The target is an RNA-binding S4 domain-containing protein from the Terrabacteria group, possibly just one domain of it.

Target sequence: MGTETATIRLDQFLKWMGAAQTGGEAKLYIQDGQVEVSGMVETRRGRQLREGDRVNFAGQVFLVPPLPH

Starting nanobody, numbered sequentially along the chain: QVQLQESGGGLVQAGGSLRLSCAASGRISSDYVMGWFRQAPGKEREFVAAIFWSDGYTNYADSVKGRFTISRDNAKNTVYLQMNSLKPEDTAVYYCAALSLTRVGPSEEYWGQGTQVTVSS

In silico complex, binder last:
Amino acid sequence: MGTETATIRLDQFLKWMGAAQTGGEAKLYIQDGQVEVSGMVETRRGRQLREGDRVNFAGQVFLVPPLPH
Amino acid sequence: QVQLQESGGGLVQAGGSLRLSCAASGRISSDYVMGWFRQAPGKEREFVAAIFWSDGYTNYADSVKGRFTISRDNAKNTVYLQMNSLKPEDTAVYYCAALSLTRVGPSEEYWGQGTQVTVSS
Repeated sequence: MGTETATIRLDQFLKWMGAAQTGGEAKLYIQDGQVEVSGMVETRRGRQLREGDRVNFAGQVFLVPPLPH
Repeated sequence: QVQLQESGGGLVQAGGSLRLSCAASGRISSDYVMGWFRQAPGKEREFVAAIFWSDGYTNYADSVKGRFTISRDNAKNTVYLQMNSLKPEDTAVYYCAALSLTRVGPSEEYWGQGTQVTVSS
């Protein structure tokens, strides 16, 4: 409840980091098993990411930046 | 209820520069990520740049790295896109966008109406 840090959905993260051009494109990559979160394949497009999570896609690693509290 | 208004688009020769502005009205806080997307005729809208409101972390599409710079002025609730070394391939409608990040519940995206950038050869 208290002062929790905000999260970003995996599909939104891919779009706003430029790894996917649209939410629909991100959905396809995720559901096809092409995306890892912190070393584990993630197929849920709505996976909530927190600061410090690592997203691996297409041979690139994207670090989740500081998010608002 | 965030409204975004872009400005600064226009016609420019290849190699030239433009600076886009996006004024946000309504309450903008550290809960928003701001960014620019663009859409060329017959293509899907694509990511250009984002600035995460906390600490100003920035990210760019590979096609614009080194040429475009996103920045913000918190006091004016305004985000900028400085576009240098423009190429005809940069011709598009540029949209300012905001992503509301929340601690609970779904995040929301807000979009401006777009501003045309045309780069002539």

All structures and binding outcomes here are computational predictions, and none has been measured.

## Mutant 1

Problem: The binder's Phe52 and Tyr57, in CDR2, both rest against the target's Met17, and Phe52 also meets Pro65. What do F52S and Y57G do together?

Solution: The mutant scores far below the starting design, which remains the running best. No reliable binding mode emerges. Removing both rings probably strips away nonpolar contact, though their separate effects are unknown.

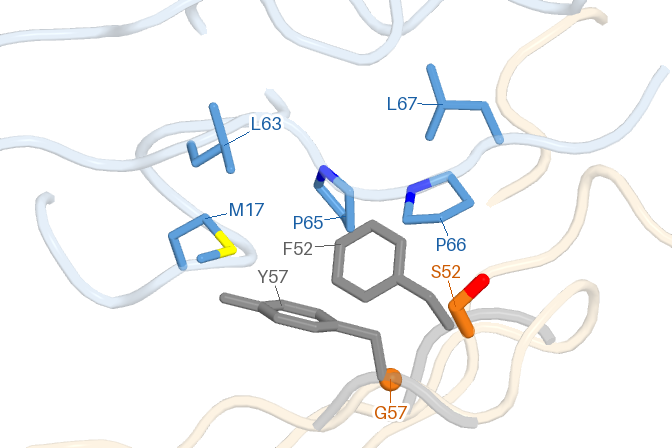
F52S and Y57G near target Met17 and Pro65, with old side chains gray, new ones orange and target residues blue. Dashes in these pictures mark polar contacts in a single prediction; the text goes by what most predictions agree on, which may be fewer bonds.

## Mutant 2

Problem: In CDR3, Leu101 contacts the target's Ile8 and Pro68. How does L101I compare?

Solution: It is predicted to be neutral and is not kept. Ile101 still meets Ile8 but no longer reaches Pro68, suggesting that this second contact matters little here.

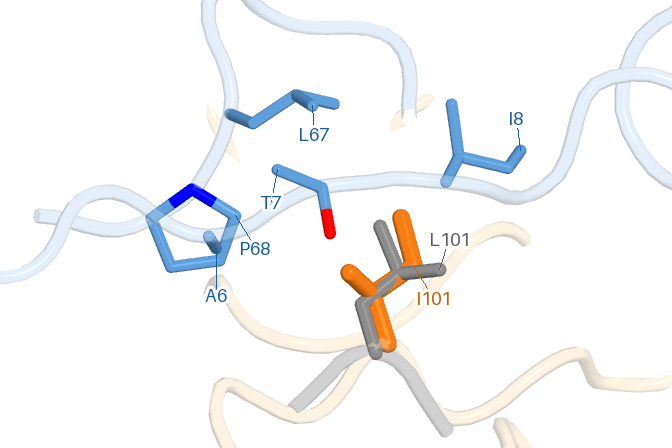
L101I near target Ile8 and Pro68.

## Mutant 3

Problem: Gly35 in CDR1 grazes the target's Trp16. Glu109 in CDR3 hydrogen-bonds to that tryptophan and forms a salt bridge with the target's Lys15. What follows from G35E with E109D?

Solution: A large predicted loss follows, and both are discarded. The complex cannot be modelled with confidence. Glu35 may crowd Trp16, or the shorter Asp109 may miss its partners; this pair alone cannot tell us which.

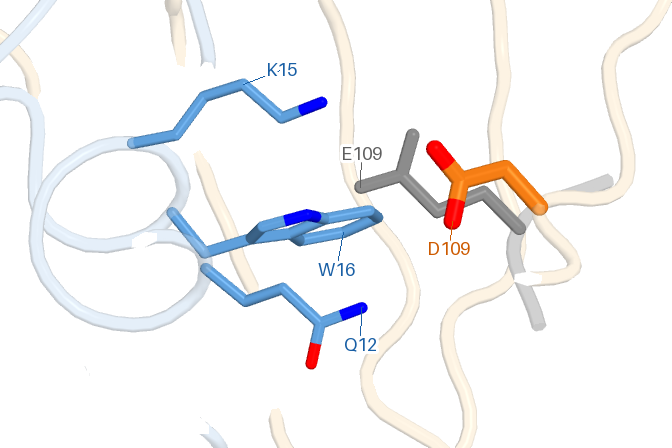
E109D near target Lys15 and Trp16.

## Mutant 4

Problem: Ala50 in CDR2 lies against the target's Trp16. What is the effect of A50L?

Solution: Predicted affinity falls steeply, so alanine stays. The binder finds no convincing placement. Leucine is chemically suited to an aromatic neighbour, but there is probably too little room for it here.

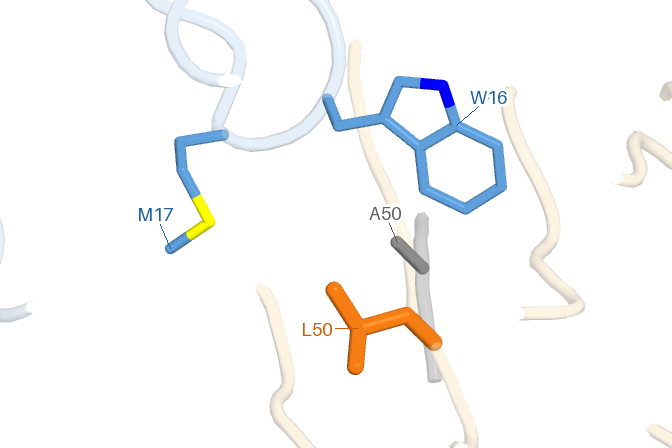
A50L near target Trp16 and Met17.

## Mutant 5

Problem: The binder's Glu109 pairs with the target's Lys15 and hydrogen-bonds to Trp16. How does E109D fare alone?

Solution: It is predicted to be strongly deleterious and is dropped, again without a dependable model of the complex. Aspartate keeps the charge but is one methylene shorter, so reach appears essential. This mutation could account for mutant 3 by itself, leaving the effect of G35E unknown.

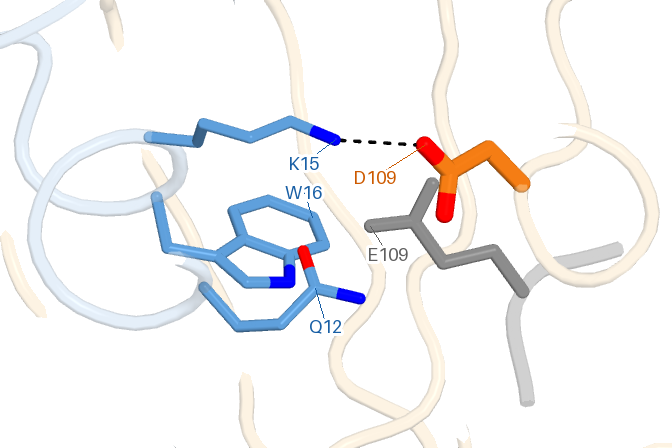
E109D near target Gln12, Lys15 and Trp16.

## Mutant 6

Problem: The binder's Phe52 sits against the target's Met17 and Pro65. What happens with F52W?

Solution: Predicted affinity rises, and this mutant becomes the running best. Trp52 retains both contacts and adds the target's Leu67, while the binder's Asp55 now touches Pro66. The larger ring probably covers this hydrophobic patch more fully.

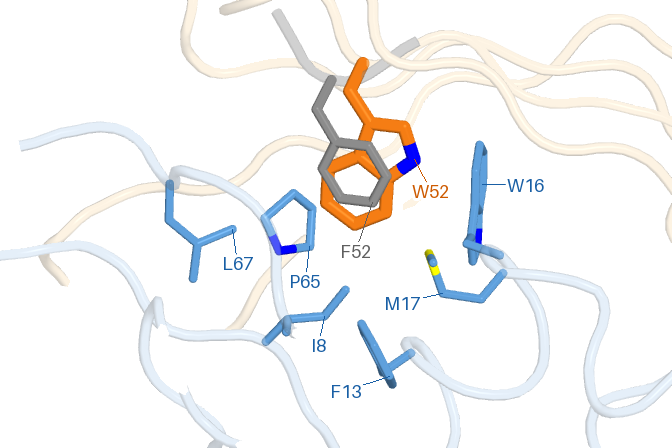
F52W near target Met17, Pro65 and Leu67.

## Mutant 7

Problem: Ala97, at the base of CDR3, contacts the target's Trp16. How does A97Y change the prediction?

Solution: The mutant scores far below the running best and is set aside. No trustworthy arrangement of the two proteins is found. As at binder position 50, a bulky side chain likely takes space that Trp16 needs.

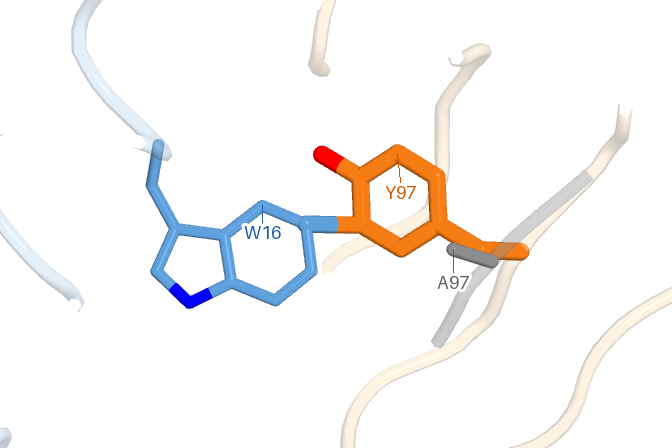
A97Y beside target Trp16.

## Mutant 8

Problem: In the running best, Ser54 of CDR2 only brushes the target's Pro66. What does S54Y do?

Solution: It brings a predicted gain and joins F52W in the running best. Tyr54 lies along the target's Pro66, Leu67 and Pro68, and the binder's Trp52 picks up Phe13. Aromatic rings often pair well with prolines, which may explain why tyrosine suits this stretch.

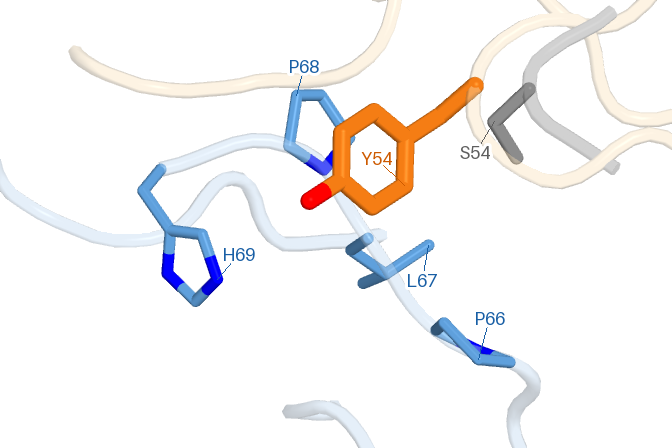
S54Y near target Pro66, Leu67 and Pro68.

## Mutant 9

Problem: The binder's Leu101 now touches the target's Ala6, Ile8 and Pro68. What is expected of L101F?

Solution: Predicted affinity falls, and leucine is retained. Phe101 keeps these contacts and adds the target's Leu67, but among several other shifts, the binder's Tyr54 loses Leu67 and Pro68. The two rings may compete for the same surface, a conflict that leucine and isoleucine would be less likely to cause.

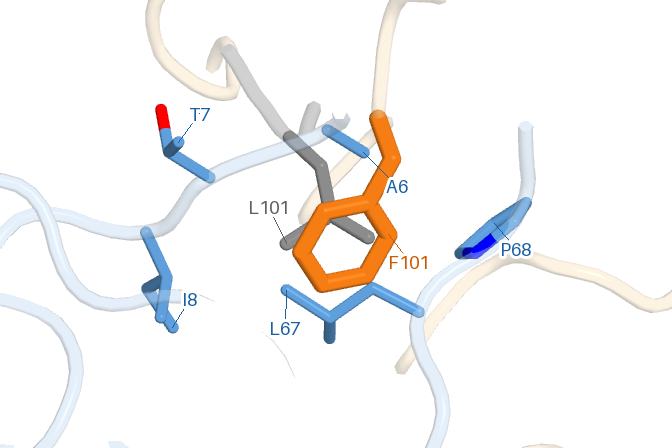
L101F near target Ala6, Ile8, Leu67 and Pro68.

## Mutant 10

Problem: Asp55 in CDR2 touches the target's Pro66, and Ser107 in CDR3 hydrogen-bonds to the target's Gln12. How do D55S and S107G fare together?

Solution: The pair is predicted to be beneficial, and both enter the running best. Ser55 still meets Pro66, and Gly107 bonds to Gln12 through its backbone. The binder's Gly105 gains a backbone hydrogen bond to the target's Gln48, and its Pro106 meets Arg9. Glycine may let CDR3 settle closer, or removing a charge beside Pro66 may help; neither mutation can be credited alone.

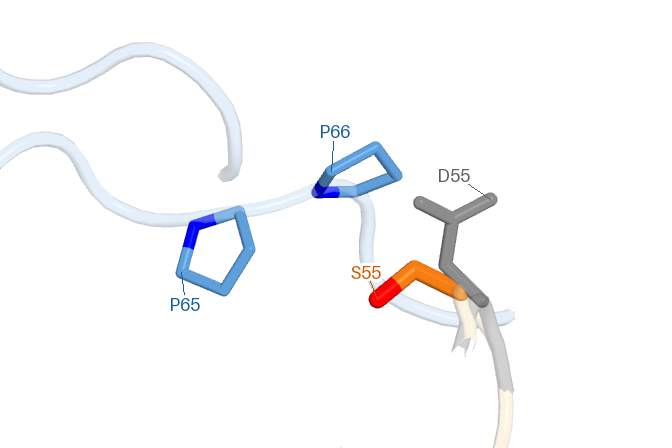
D55S near target Pro65 and Pro66.

## Mutant 11

Problem: Trp53 in CDR2 makes no consistent contact with the target. What comes of W53L?

Solution: The mutant scores level with the running best and is not adopted. Leu53 also lacks a lasting contact. Elsewhere, the binder gains contacts with the target's Gln21, Pro68 and His69 but loses its bond to Gln48. Position 53 seems to contribute little directly.

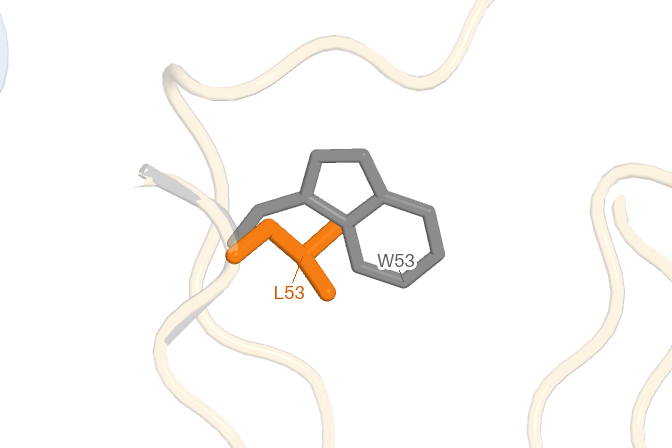
W53L, with no target residue close enough to be drawn.

## Mutant 12

Problem: Ser29 in CDR1 has no regular partner on the target, while Val104 in CDR3 skims the target's Thr7 and Gln48. What results from S29T with V104G?

Solution: Predicted affinity is essentially unchanged, so neither is carried forward. Thr29 remains unengaged, and the backbone of Gly104 hydrogen-bonds to Thr7. That bond may merely offset the loss of the valine side chain.

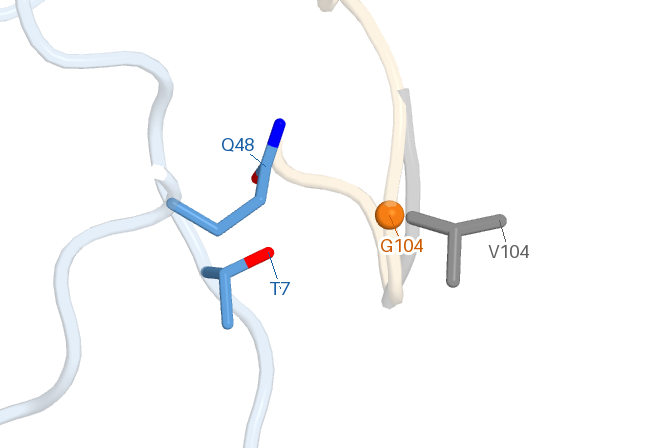
V104G near target Thr7 and Gln48.

## Mutant 13

Problem: The backbone of Thr102 in CDR3 hydrogen-bonds to the target's Thr7, including a backbone-to-backbone bond. What does T102H do?

Solution: The mutation is predicted to be neutral, and threonine stays. His102 makes the same bonds, while the binder's Arg103 gains one to Thr7 and its Leu101 loses Pro68. Because position 102 interacts through its main chain, the side chain probably matters little.

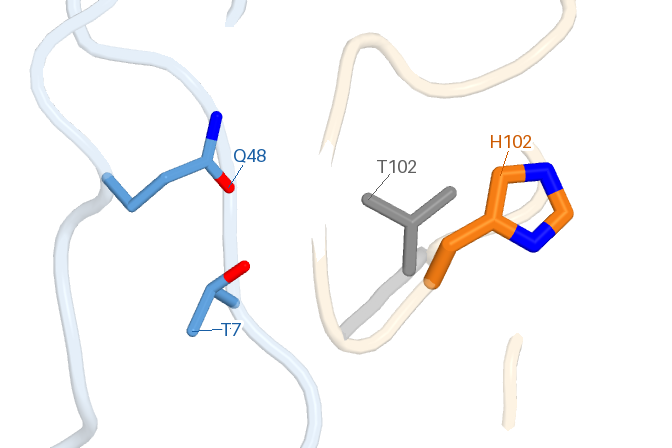
T102H near target Thr7 and Gln48.

## Mutant 14

Problem: Ser30 in CDR1 rests on the target's Pro68. How does S30D score?

Solution: It scores about the same as the running best and is left out. Asp30 keeps the Pro68 contact. The added charge finds no partner, but this spot may be exposed enough to tolerate it.

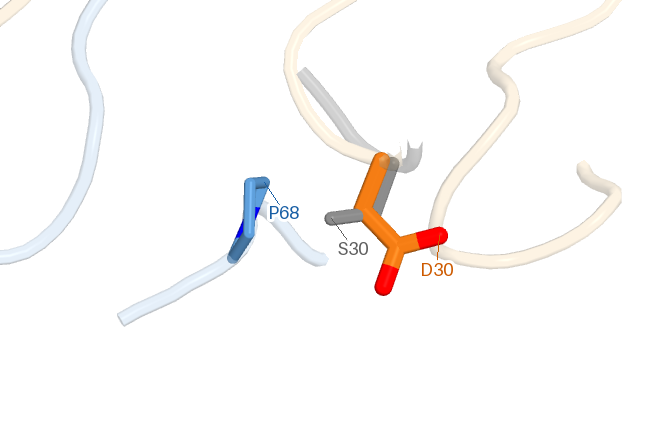
S30D beside target Pro68.

## Mutant 15

Problem: The binder's Tyr54 spans the target's Pro66, Leu67 and Pro68, and Leu99 in CDR3 contacts the target's Ile8, Gln12 and Trp16. What is the effect of Y54I with L99I?

Solution: The result is a large predicted loss, and the running best stands. Ile54 gives up Pro66 and Ile99 gives up Ile8, with their other contacts intact. Both sites remain hydrophobic, so shape is the likely issue, though the loss cannot be assigned to either mutation.

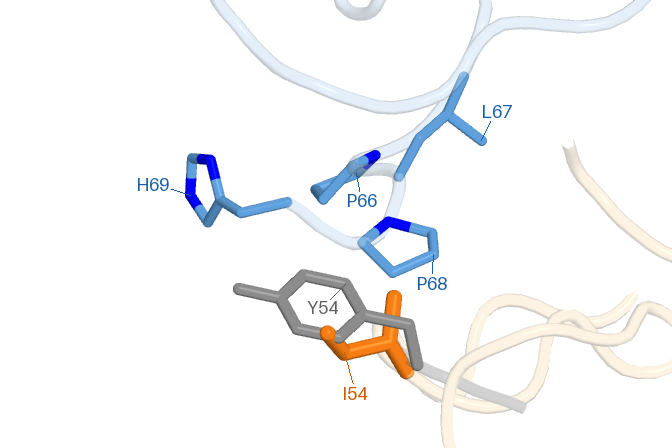
Y54I near target Pro66, Leu67 and Pro68.

## Mutant 16

Problem: The binder's Trp52 now contacts the target's Ile8, Phe13, Met17, Pro65 and Leu67, and Pro106 in CDR3 lies against Arg9. How do W52M and P106E compare with the running best?

Solution: The mutant scores below it and is not kept. Met52 retains only Pro65, and Glu106 touches Arg9 without forming a salt bridge. The binder's Asn59 shifts its hydrogen bond from the backbone of the target's Trp16 to that of Met17. Losing the broad ring is a plausible cause, but replacing proline could also unsettle CDR3.

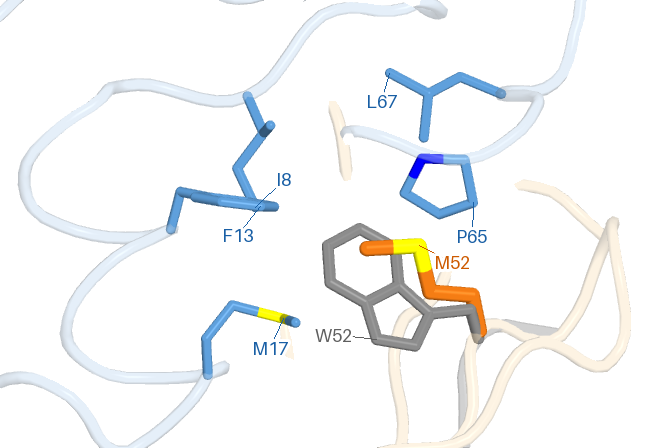
W52M near target Ile8, Phe13, Met17, Pro65 and Leu67.

## Mutant 17

Problem: Ala98 in CDR3 has only a glancing contact with the target's Trp16. What follows from A98P?

Solution: Predicted affinity falls sharply, so alanine remains. No credible bound structure is obtained. So slight a contact does not explain the result; proline may instead distort the backbone between the binder's Ala97 and Leu99, which both meet Trp16.

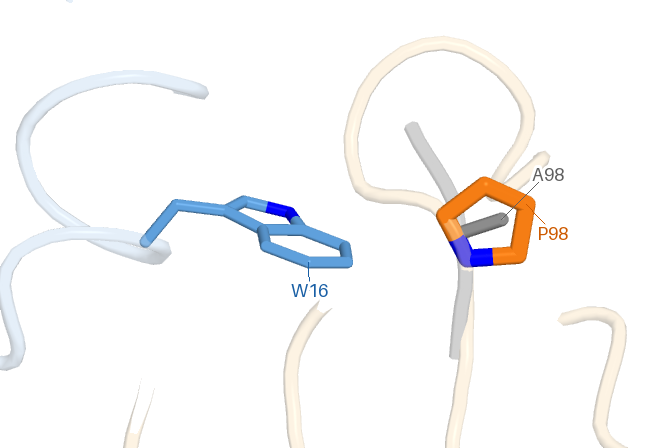
A98P near target Trp16.

## What the predictions favor

The overall best is mutant 10, which carries F52W, S54Y, D55S and S107G. It scores far above the starting design and has a confidently predicted interface.

Final sequence: QVQLQESGGGLVQAGGSLRLSCAASGRISSDYVMGWFRQAPGKEREFVAAIWWYSGYTNYADSVKGRFTISRDNAKNTVYLQMNSLKPEDTAVYYCAALSLTRVGPGEEYWGQGTQVTVSS

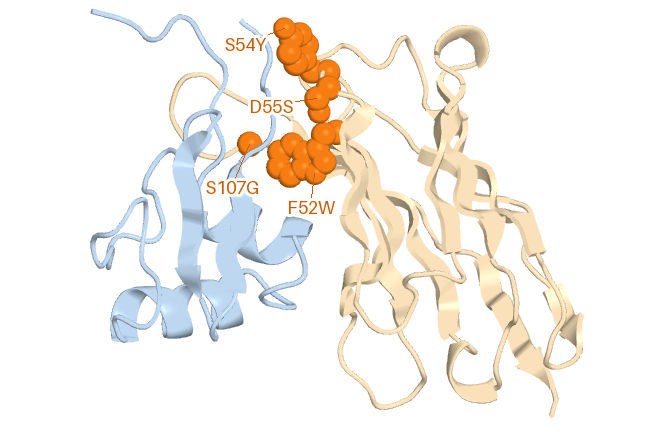
The final complex, with the target pale blue, the binder pale orange and side chains that differ from the start as orange spheres.

The predictions favor a snug fit around the target's helical Trp16, which meets the binder's Val33, Phe37, Phe47, Ala97 and Leu99. Nearby binder positions 50 and 97 do best staying small, as alanine. Position 109 calls for glutamate, long enough to reach both Lys15 and Trp16 on the target.

The modelled gains from single mutations come from large aromatics in CDR2: tryptophan at 52 against the target's Ile8, Phe13, Met17, Pro65 and Leu67, and tyrosine at 54 along Pro66 to Pro68. Binder position 101 prefers a medium aliphatic side chain. Ser55 and Gly107 are favored as a pair, and the CDR3 backbone supplies hydrogen bonds to the target's Thr7, Gln12 and Gln48. Binder positions 29, 30, 53, 102 and 104 tolerate the changes tried, without predicted gain.

The predictions argue against bulk at binder positions 50 and 97, proline at 98, phenylalanine at 101 and aspartate at 109. Giving up the rings at 52 and 54 also looks unfavorable, although that was only tried alongside other mutations.